# Minibinder variants against an Fe-S metabolism associated domain-containing protein

The target was an Fe-S metabolism associated domain-containing protein from Actinomycetota.

Target sequence: MTMPAPLAEVVSDFGEVHGQDKLKLLLEFADELPALPSTLEEAAMEPVPECQSPLFLHVDASDTEHVRLFFSAPAEAPTTRGFASILAAGLDGQSAADILAVPDDFYAELGLAALISPLRLRGMSAMLARIKRRLRATT

Starting binder: NYEKEIKAARAIFQYFRRNDGGTREELIEAIEKYKRRAEEEERLEREAEDEEERDHRRRIIIILIRIIRHLQRKLQ

Predicted complex (target, then binder):
């Protein structure tokens, strides 16, 4: 109910791997982050400074039933890219209502808290918070 | 080489994400195939003489787990 099926699938995948393997899975997600479309430049995107590495976000809610999410992060920041990729995989194409219903703390279900710093987890939380803020402003 | 093996495993995962994967019987057979591959990779990991190979085997195992879980979800 509170989690779109693609995001629930990601959470389930993290539940199938243990310990340091979760970091390896996060790095696999980093390699899956979609490239920006040619019509979108970083200059038109919102920076997410909480991430401690360059990360840019764009929310296209022109169709509130099929929200599009775009992220840009350098290859040298694989943890940041991995977090963005999880949100892209789980939320891109979902309705604004379904995205807004995602618990702010869904990241706890990934089991990464013991493996990465609280500061890095704050960055992921900030990405979701900024997505939701953009959706609330347009809906 | 390790990079080629990783790319091949990723290609298998992408194939199943883009396709229905066949009949239920074909999905069950595929699941068993990738479980056997994962068991083989676990053996190779245990037998590995250096850390680079162990790390490589663990990465392959993780991709295989994603494949198996994805296929199991198609059956449900």

All structures and effects on binding were predicted computationally rather than measured.

## Trial 1: I62N and R69Y

Both mutations lay in binder helix 3, where Ile62 packed against target Asp21, Lys24 and Leu25, and Arg69 hydrogen-bonded to target Ser12 and formed a salt bridge with Glu16. The variant was predicted to bind far more weakly than the starting design, the initial reference. It could not be placed reliably on the target. Lost nonpolar packing, lost charge pairing or both may have been responsible.

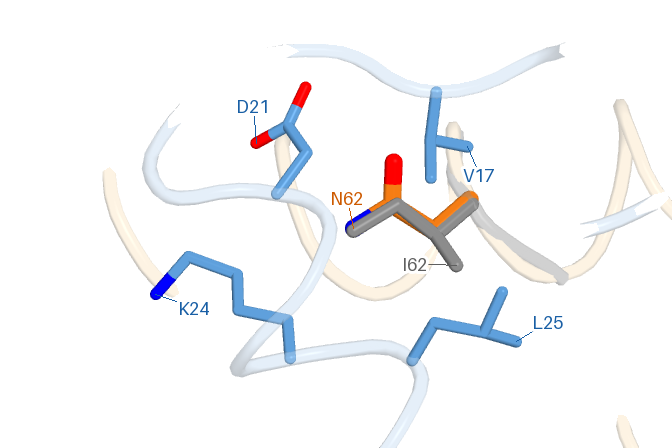
I62N overlaid on the reference pose near target Val17, Asp21, Lys24 and Leu25, with the old side chain gray, the new one orange and target residues blue. Here and below, any dashes link polar atoms that lie close in one sampled model; the text goes by what most predictions agree on, which may be fewer bonds.

## Trial 2: R58Y

Tyrosine replaced Arg58 of binder helix 3, which lay against target Asp21 and Lys24 and made a salt bridge with the aspartate. The calculation strongly disfavored this mutation and left the binding geometry uncertain. A neutral ring probably could not stand in for a flexible, positive side chain beside Asp21.

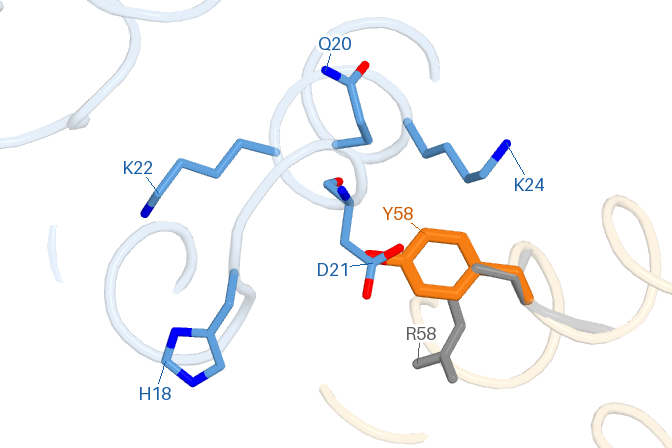
R58Y superimposed on the reference pose, with target His18, Gln20, Asp21, Lys22 and Lys24.

## Trial 3: R17S

Arg17, in binder helix 1, only grazed target Glu32. With serine there, the design underperformed in silico, and no dependable complex emerged. Opposite charges attract without close packing, so the arginine may have contributed more than its marginal contact suggested.

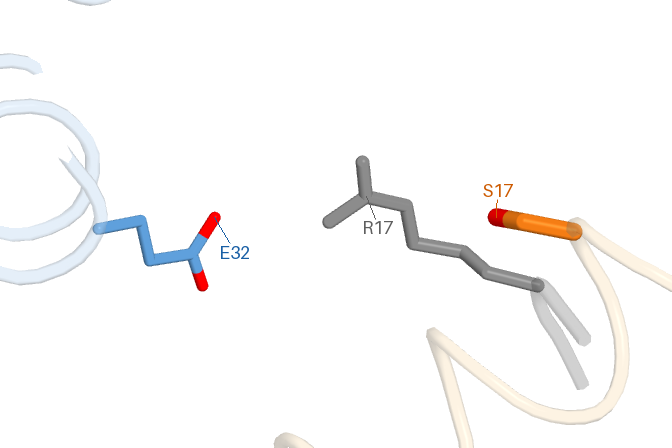
R17S beside target Glu32.

## Trial 4: I63F

This mutation put an aromatic ring at Ile63 of binder helix 3, which rested against target Glu28. Predicted binding was much weaker, with no well-defined arrangement of the chains. The site may depend on the compact, branched shape of isoleucine as well as its hydrophobicity.

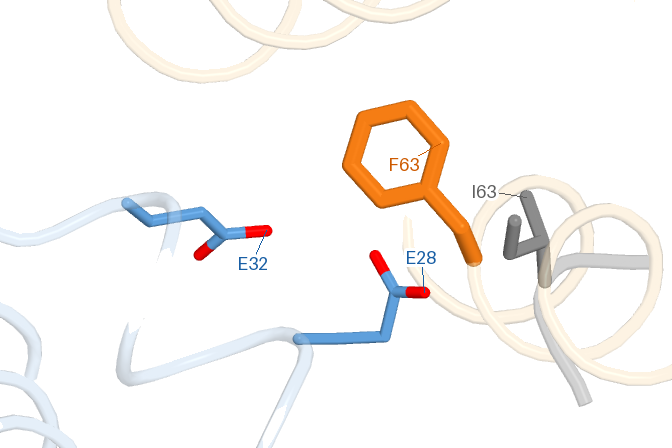
I63F with target Glu28 and Glu32.

## Trial 5: A38F

Phenylalanine replaced Ala38, which sat in binder helix 2 and had no persistent contact with the target. The variant was predicted to bind far more tightly and became the reference.

Phe38 did not engage the target either, but contacts shifted along helix 3. Binder Arg59 gave up its salt bridge with target Glu28 and packed against Lys24, while binder Ile62 reached target Val17. Binder Arg58 lost its packing against target Asp21, and binder His70 its hydrogen bond to target Glu9. These shifts did not clearly explain the gain; the ring may have improved packing within the binder and steadied its binding face.

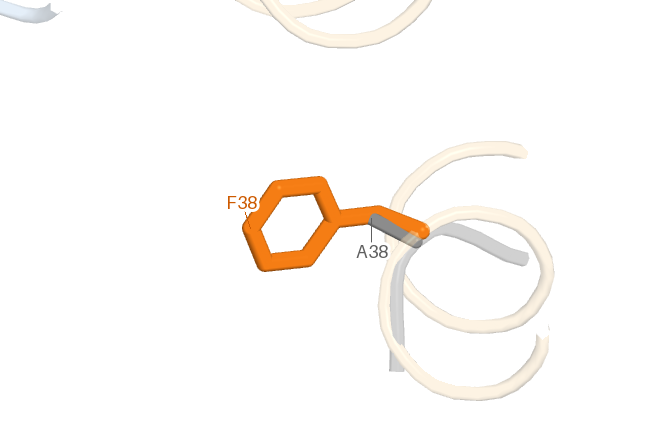
A38F, with no target residue near enough to be drawn.

## Trial 6: R58Q

With A38F in place, binder Arg58 leaned against target Lys24. Exchanging it for glutamine was heavily disfavored by the calculation, and the binder's placement became unreliable. Glutamine is polar and fairly long but, like tyrosine, uncharged, so both results pointed to a need for positive charge near target Asp21.

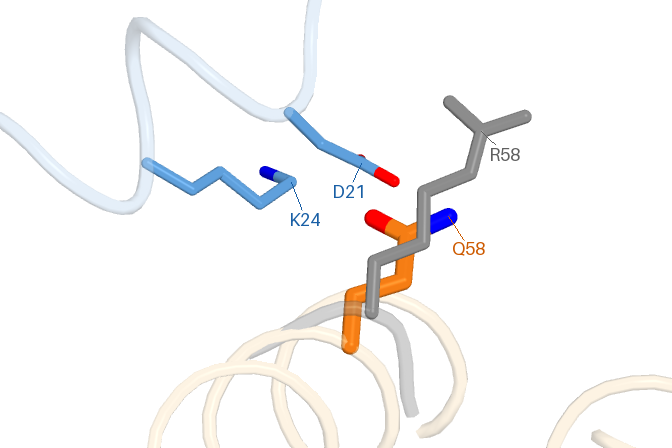
R58Q next to target Asp21 and Lys24.

## Trial 7: R66H

Arg66 of binder helix 3 stretched across target Leu25 and Phe29 and formed a salt bridge with Glu32. The histidine variant underperformed by a wide margin in silico, yielding no trustworthy complex. Shorter and mostly neutral, histidine probably could not both cover the nonpolar patch and pair with the carboxylate.

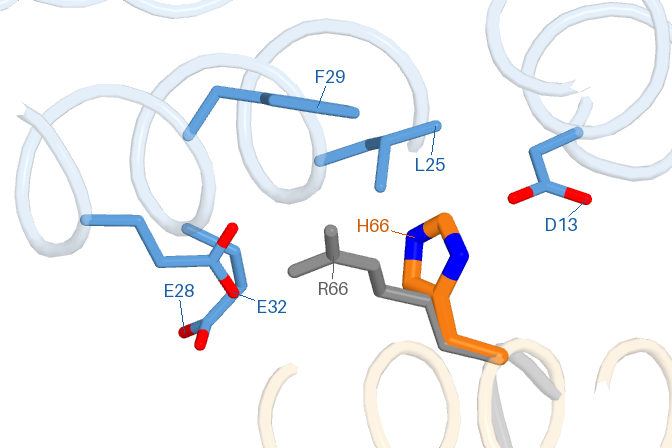
R66H overlaid on the reference pose among target Asp13, Leu25, Glu28, Phe29 and Glu32.

## Trial 8: I62G and R69K

In the reference, binder Ile62 nestled among target Val17, Asp21, Lys24 and Leu25. Binder Arg69 hydrogen-bonded to target Ser12 and paired with Asp13 and Glu16. The double mutant was predicted to bind much more weakly, and its contacts could not be assigned with confidence. Glycine removes the side chain and tends to destabilize helices, while lysine keeps the charge but lacks arginine's broad hydrogen-bonding group. Either could have contributed.

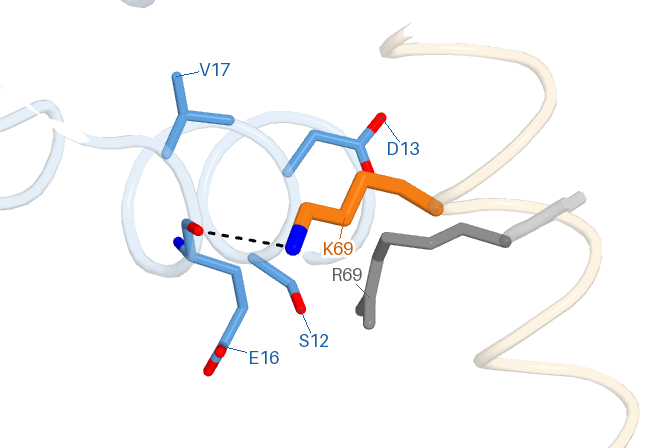
R69K with target Ser12, Asp13, Glu16 and Val17.

## Trial 9: R17I

Binder Arg17, at the fringe of the interface near target Glu32, was changed to isoleucine. The calculation strongly disfavored the variant and found no convincing placement for it. Serine and isoleucine both removed a positive charge near an acidic surface, a plausible shared cause, although the contacts did not explain why isoleucine cost more.

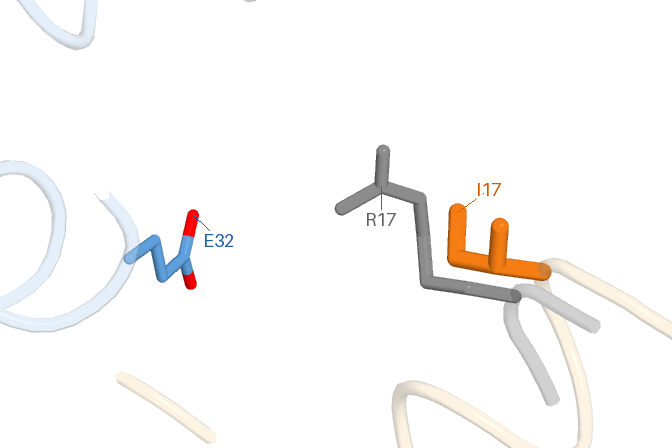
R17I near target Glu32.

## Trial 10: I63M

Flexible, unbranched methionine took the place of binder Ile63, which contacted target Glu28. This design fell far short of the reference in silico, and its orientation on the target was uncertain. Together with I63F, the result suggested that nonpolar character was insufficient here without isoleucine's shape.

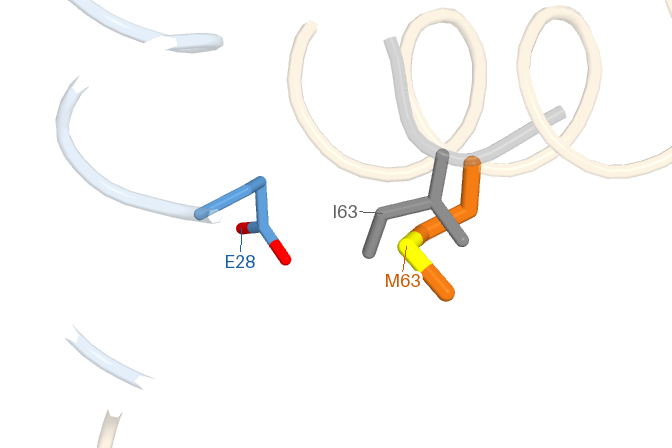
I63M superimposed on the reference pose beside target Glu28.

## Trial 11: I65H

Ile65 of binder helix 3 lay against target Val17. With histidine in its place, the design was predicted to bind more weakly.

His65 packed against target Glu16 and hydrogen-bonded to it. Binder Arg66 gained a salt bridge with target Asp13, and binder Arg58 and His70 recovered the contacts lost in trial 5. However, binder Arg59 and Ile62 no longer packed against target Lys24 and Val17, respectively. An aliphatic residue at position 65 may seat the helix better, in a way that added polar contacts could not offset.

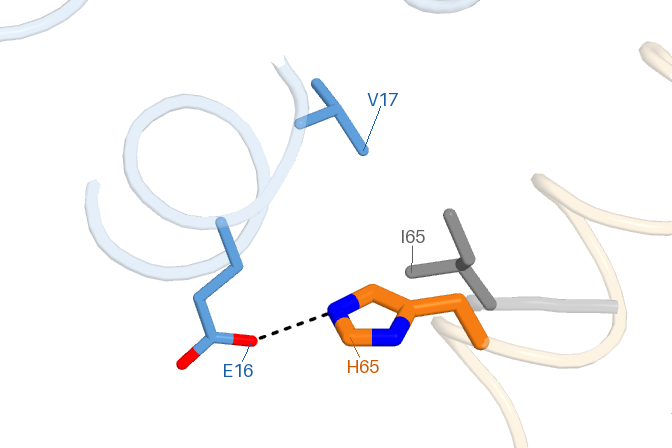
I65H with target Glu16 and Val17.

## Trial 12: F13V

This mutation shrank Phe13 of binder helix 1, which only brushed target Glu32. Much weaker binding was predicted, without a reliable bound structure. So light a contact hardly explained the loss. The ring may instead have supported the packing of the binder's own helices.

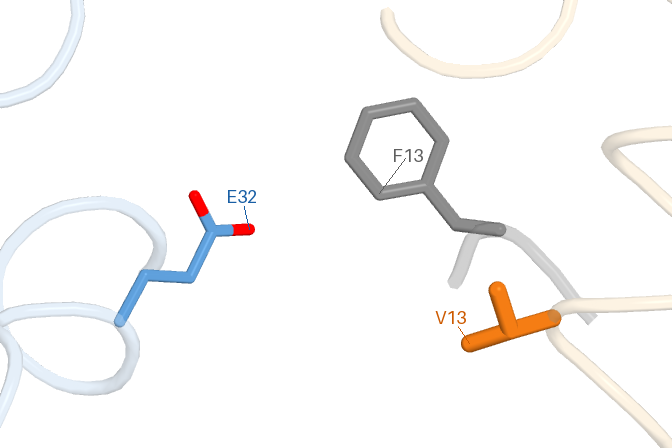
F13V overlaid on the reference pose near target Glu32.

## Trial 13: R17K and I65L

Binder Arg17, in glancing contact with target Glu32, became lysine, and binder Ile65, against target Val17, became leucine. The pair outperformed the reference in silico, and both were carried forward with A38F.

Lys17 still only skimmed Glu32, Leu65 made no lasting target contact, and binder Arg66 gained packing against target Glu28. Lysine preserved the charge that serine and isoleucine had removed, while leucine stayed aliphatic and generally suits helices better than isoleucine. Either might have helped, but neither was tested alone.

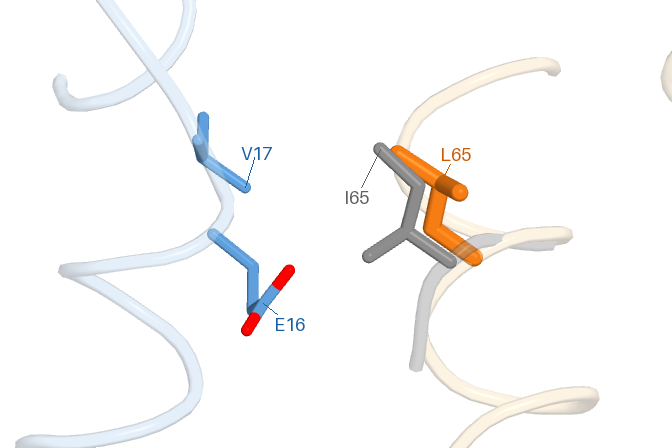
I65L alongside target Glu16 and Val17.

## Trial 14: R69H

In the new reference, binder Arg69 packed against target Glu16 and made a salt bridge with it. Histidine at this position was strongly disfavored by the calculation.

His69 kept the packing but not the salt bridge. Binder Gln14 lost a hydrogen bond to target Glu32, and binder Arg59 and Ile62 lost their packing against target Lys24 and Val17. New links from binder Arg66 to target Asp13 and from binder His70 to target Glu9 did not compensate. Position 69 apparently needed arginine's charge and reach.

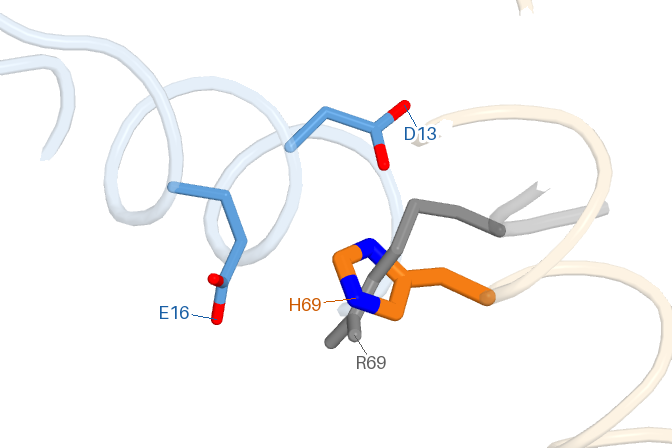
R69H with target Asp13 and Glu16.

## Trial 15: R69D

Aspartate reversed the charge of binder Arg69, the salt-bridge partner of target Glu16. The variant was predicted to bind far more weakly and had no clear binding mode. A carboxylate facing target Asp13 and Glu16 would probably be repelled, besides forfeiting the original ion pair.

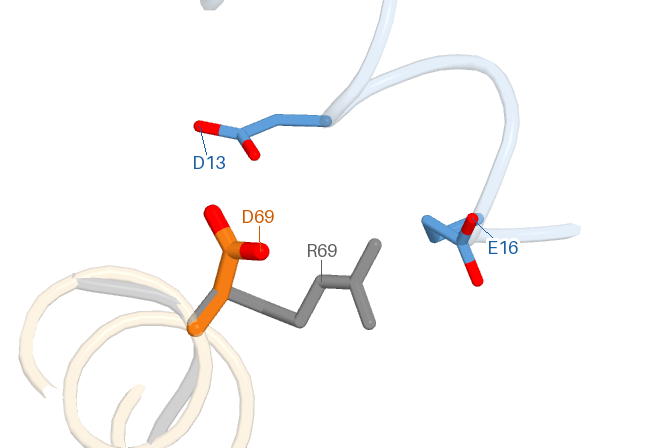
R69D superimposed on the reference pose near target Asp13 and Glu16.

## Trial 16: R73N

Near the end of binder helix 3, Arg73 lay along target Glu9, hydrogen-bonded to its backbone and formed a salt bridge with target Asp13. The asparagine variant greatly underperformed in silico.

Asn73 made a hydrogen bond to Glu9, but the packing and salt bridge were gone. Binder Arg69 gained a hydrogen bond to target Ser12, whereas binder Gln14 lost its bond to target Glu32 and binder Arg66 its packing against target Glu28. A short, neutral amide likely could not span Glu9 and Asp13 as arginine had.

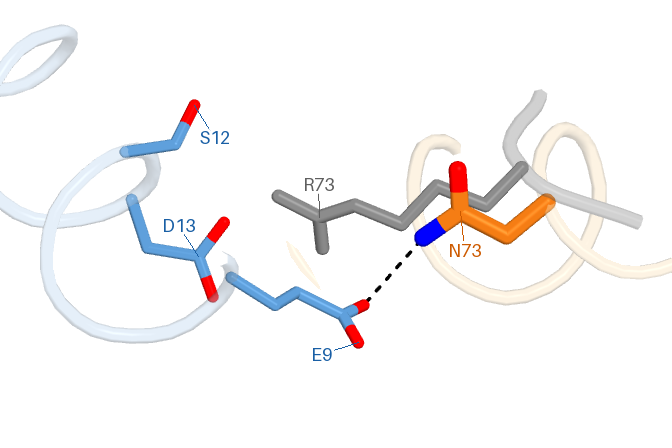
R73N with target Glu9, Ser12 and Asp13.

## Trial 17: R66V and R73Y

Valine replaced binder Arg66, which covered target Leu25, Glu28 and Phe29 and paired with Glu32. Tyrosine replaced binder Arg73, which engaged target Glu9 and Asp13. The calculation heavily disfavored the combination and could not settle on a bound arrangement. Removing positive charge from this acidic face was the likely cause, consistent with R66H and R73N, though each mutation's share was unknown.

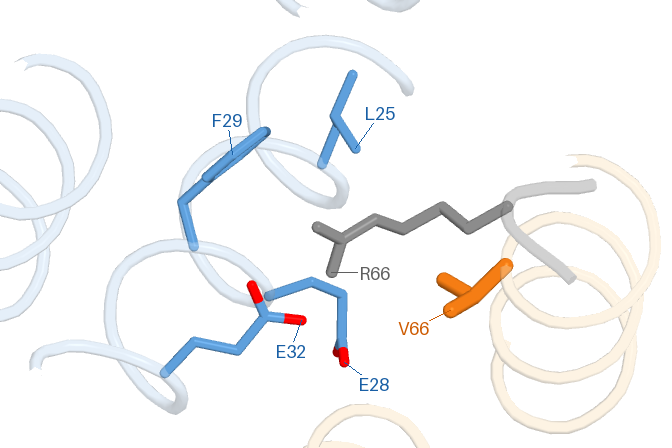
R66V overlaid on the reference pose with target Leu25, Glu28, Phe29 and Glu32.

## Trial 18: E39R

Arginine reversed the charge of Glu39, a residue of binder helix 2 with no sustained target contact. The variant was predicted to bind more tightly and became the reference.

Arg39 also stayed off the interface, but binder Arg69 gained a hydrogen bond to target Ser12, along with packing and a salt bridge at target Asp13. The effect was presumably indirect, through a more positive binder facing an acidic surface or through altered interactions among the binder's helices.

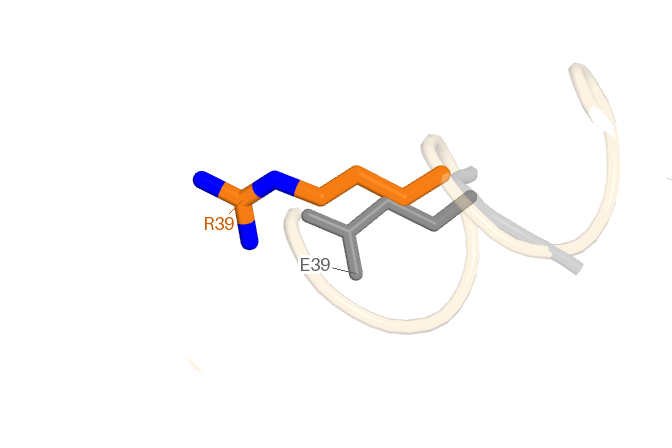
E39R, with no target residue close enough to be shown.

## The best design

The best design carried R17K, A38F, E39R and I65L. It was predicted to bind far more tightly than the starting binder, with a confidently modelled interface.

Final binder: NYEKEIKAARAIFQYFKRNDGGTREELIEAIEKYKRRFREEERLEREAEDEEERDHRRRIIIILLRIIRHLQRKLQ

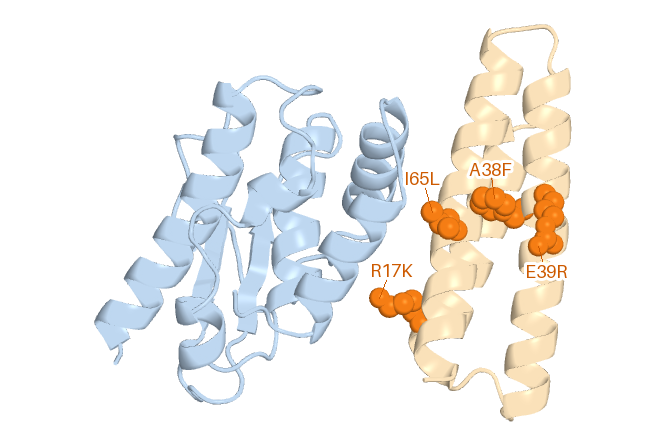
The whole final complex, with the target pale blue, the binder pale orange and the side chains that differ from the start as orange spheres.

## What this target wants from a binder

The predictions favored a positively charged helix laid along the target's largely acidic helical surface. Binder helix 3 carried most of the interface, with Arg58 at target Asp21, Arg66 across target Leu25 and Phe29 to Glu32, Arg69 at target Asp13 and Glu16, and Arg73 at target Glu9 and Asp13. Binder Ile62 and Ile63 supplied compact nonpolar packing, although Ile62 was never changed alone. Salt bridges from binder Arg10 to target Glu28 and Asp31, and from binder Asp55 to target Lys24, appeared in both the starting and final designs but went untested.

Elsewhere on the binder, the calculations preferred phenylalanine at 13 and 38, positive charge at 17 and 39, and an aliphatic residue at 65, so positions with little or no target contact also mattered. They argued against neutral or acidic replacements for the interface arginines tested, phenylalanine or methionine at 63, and accepting new polar contacts at the expense of existing packing.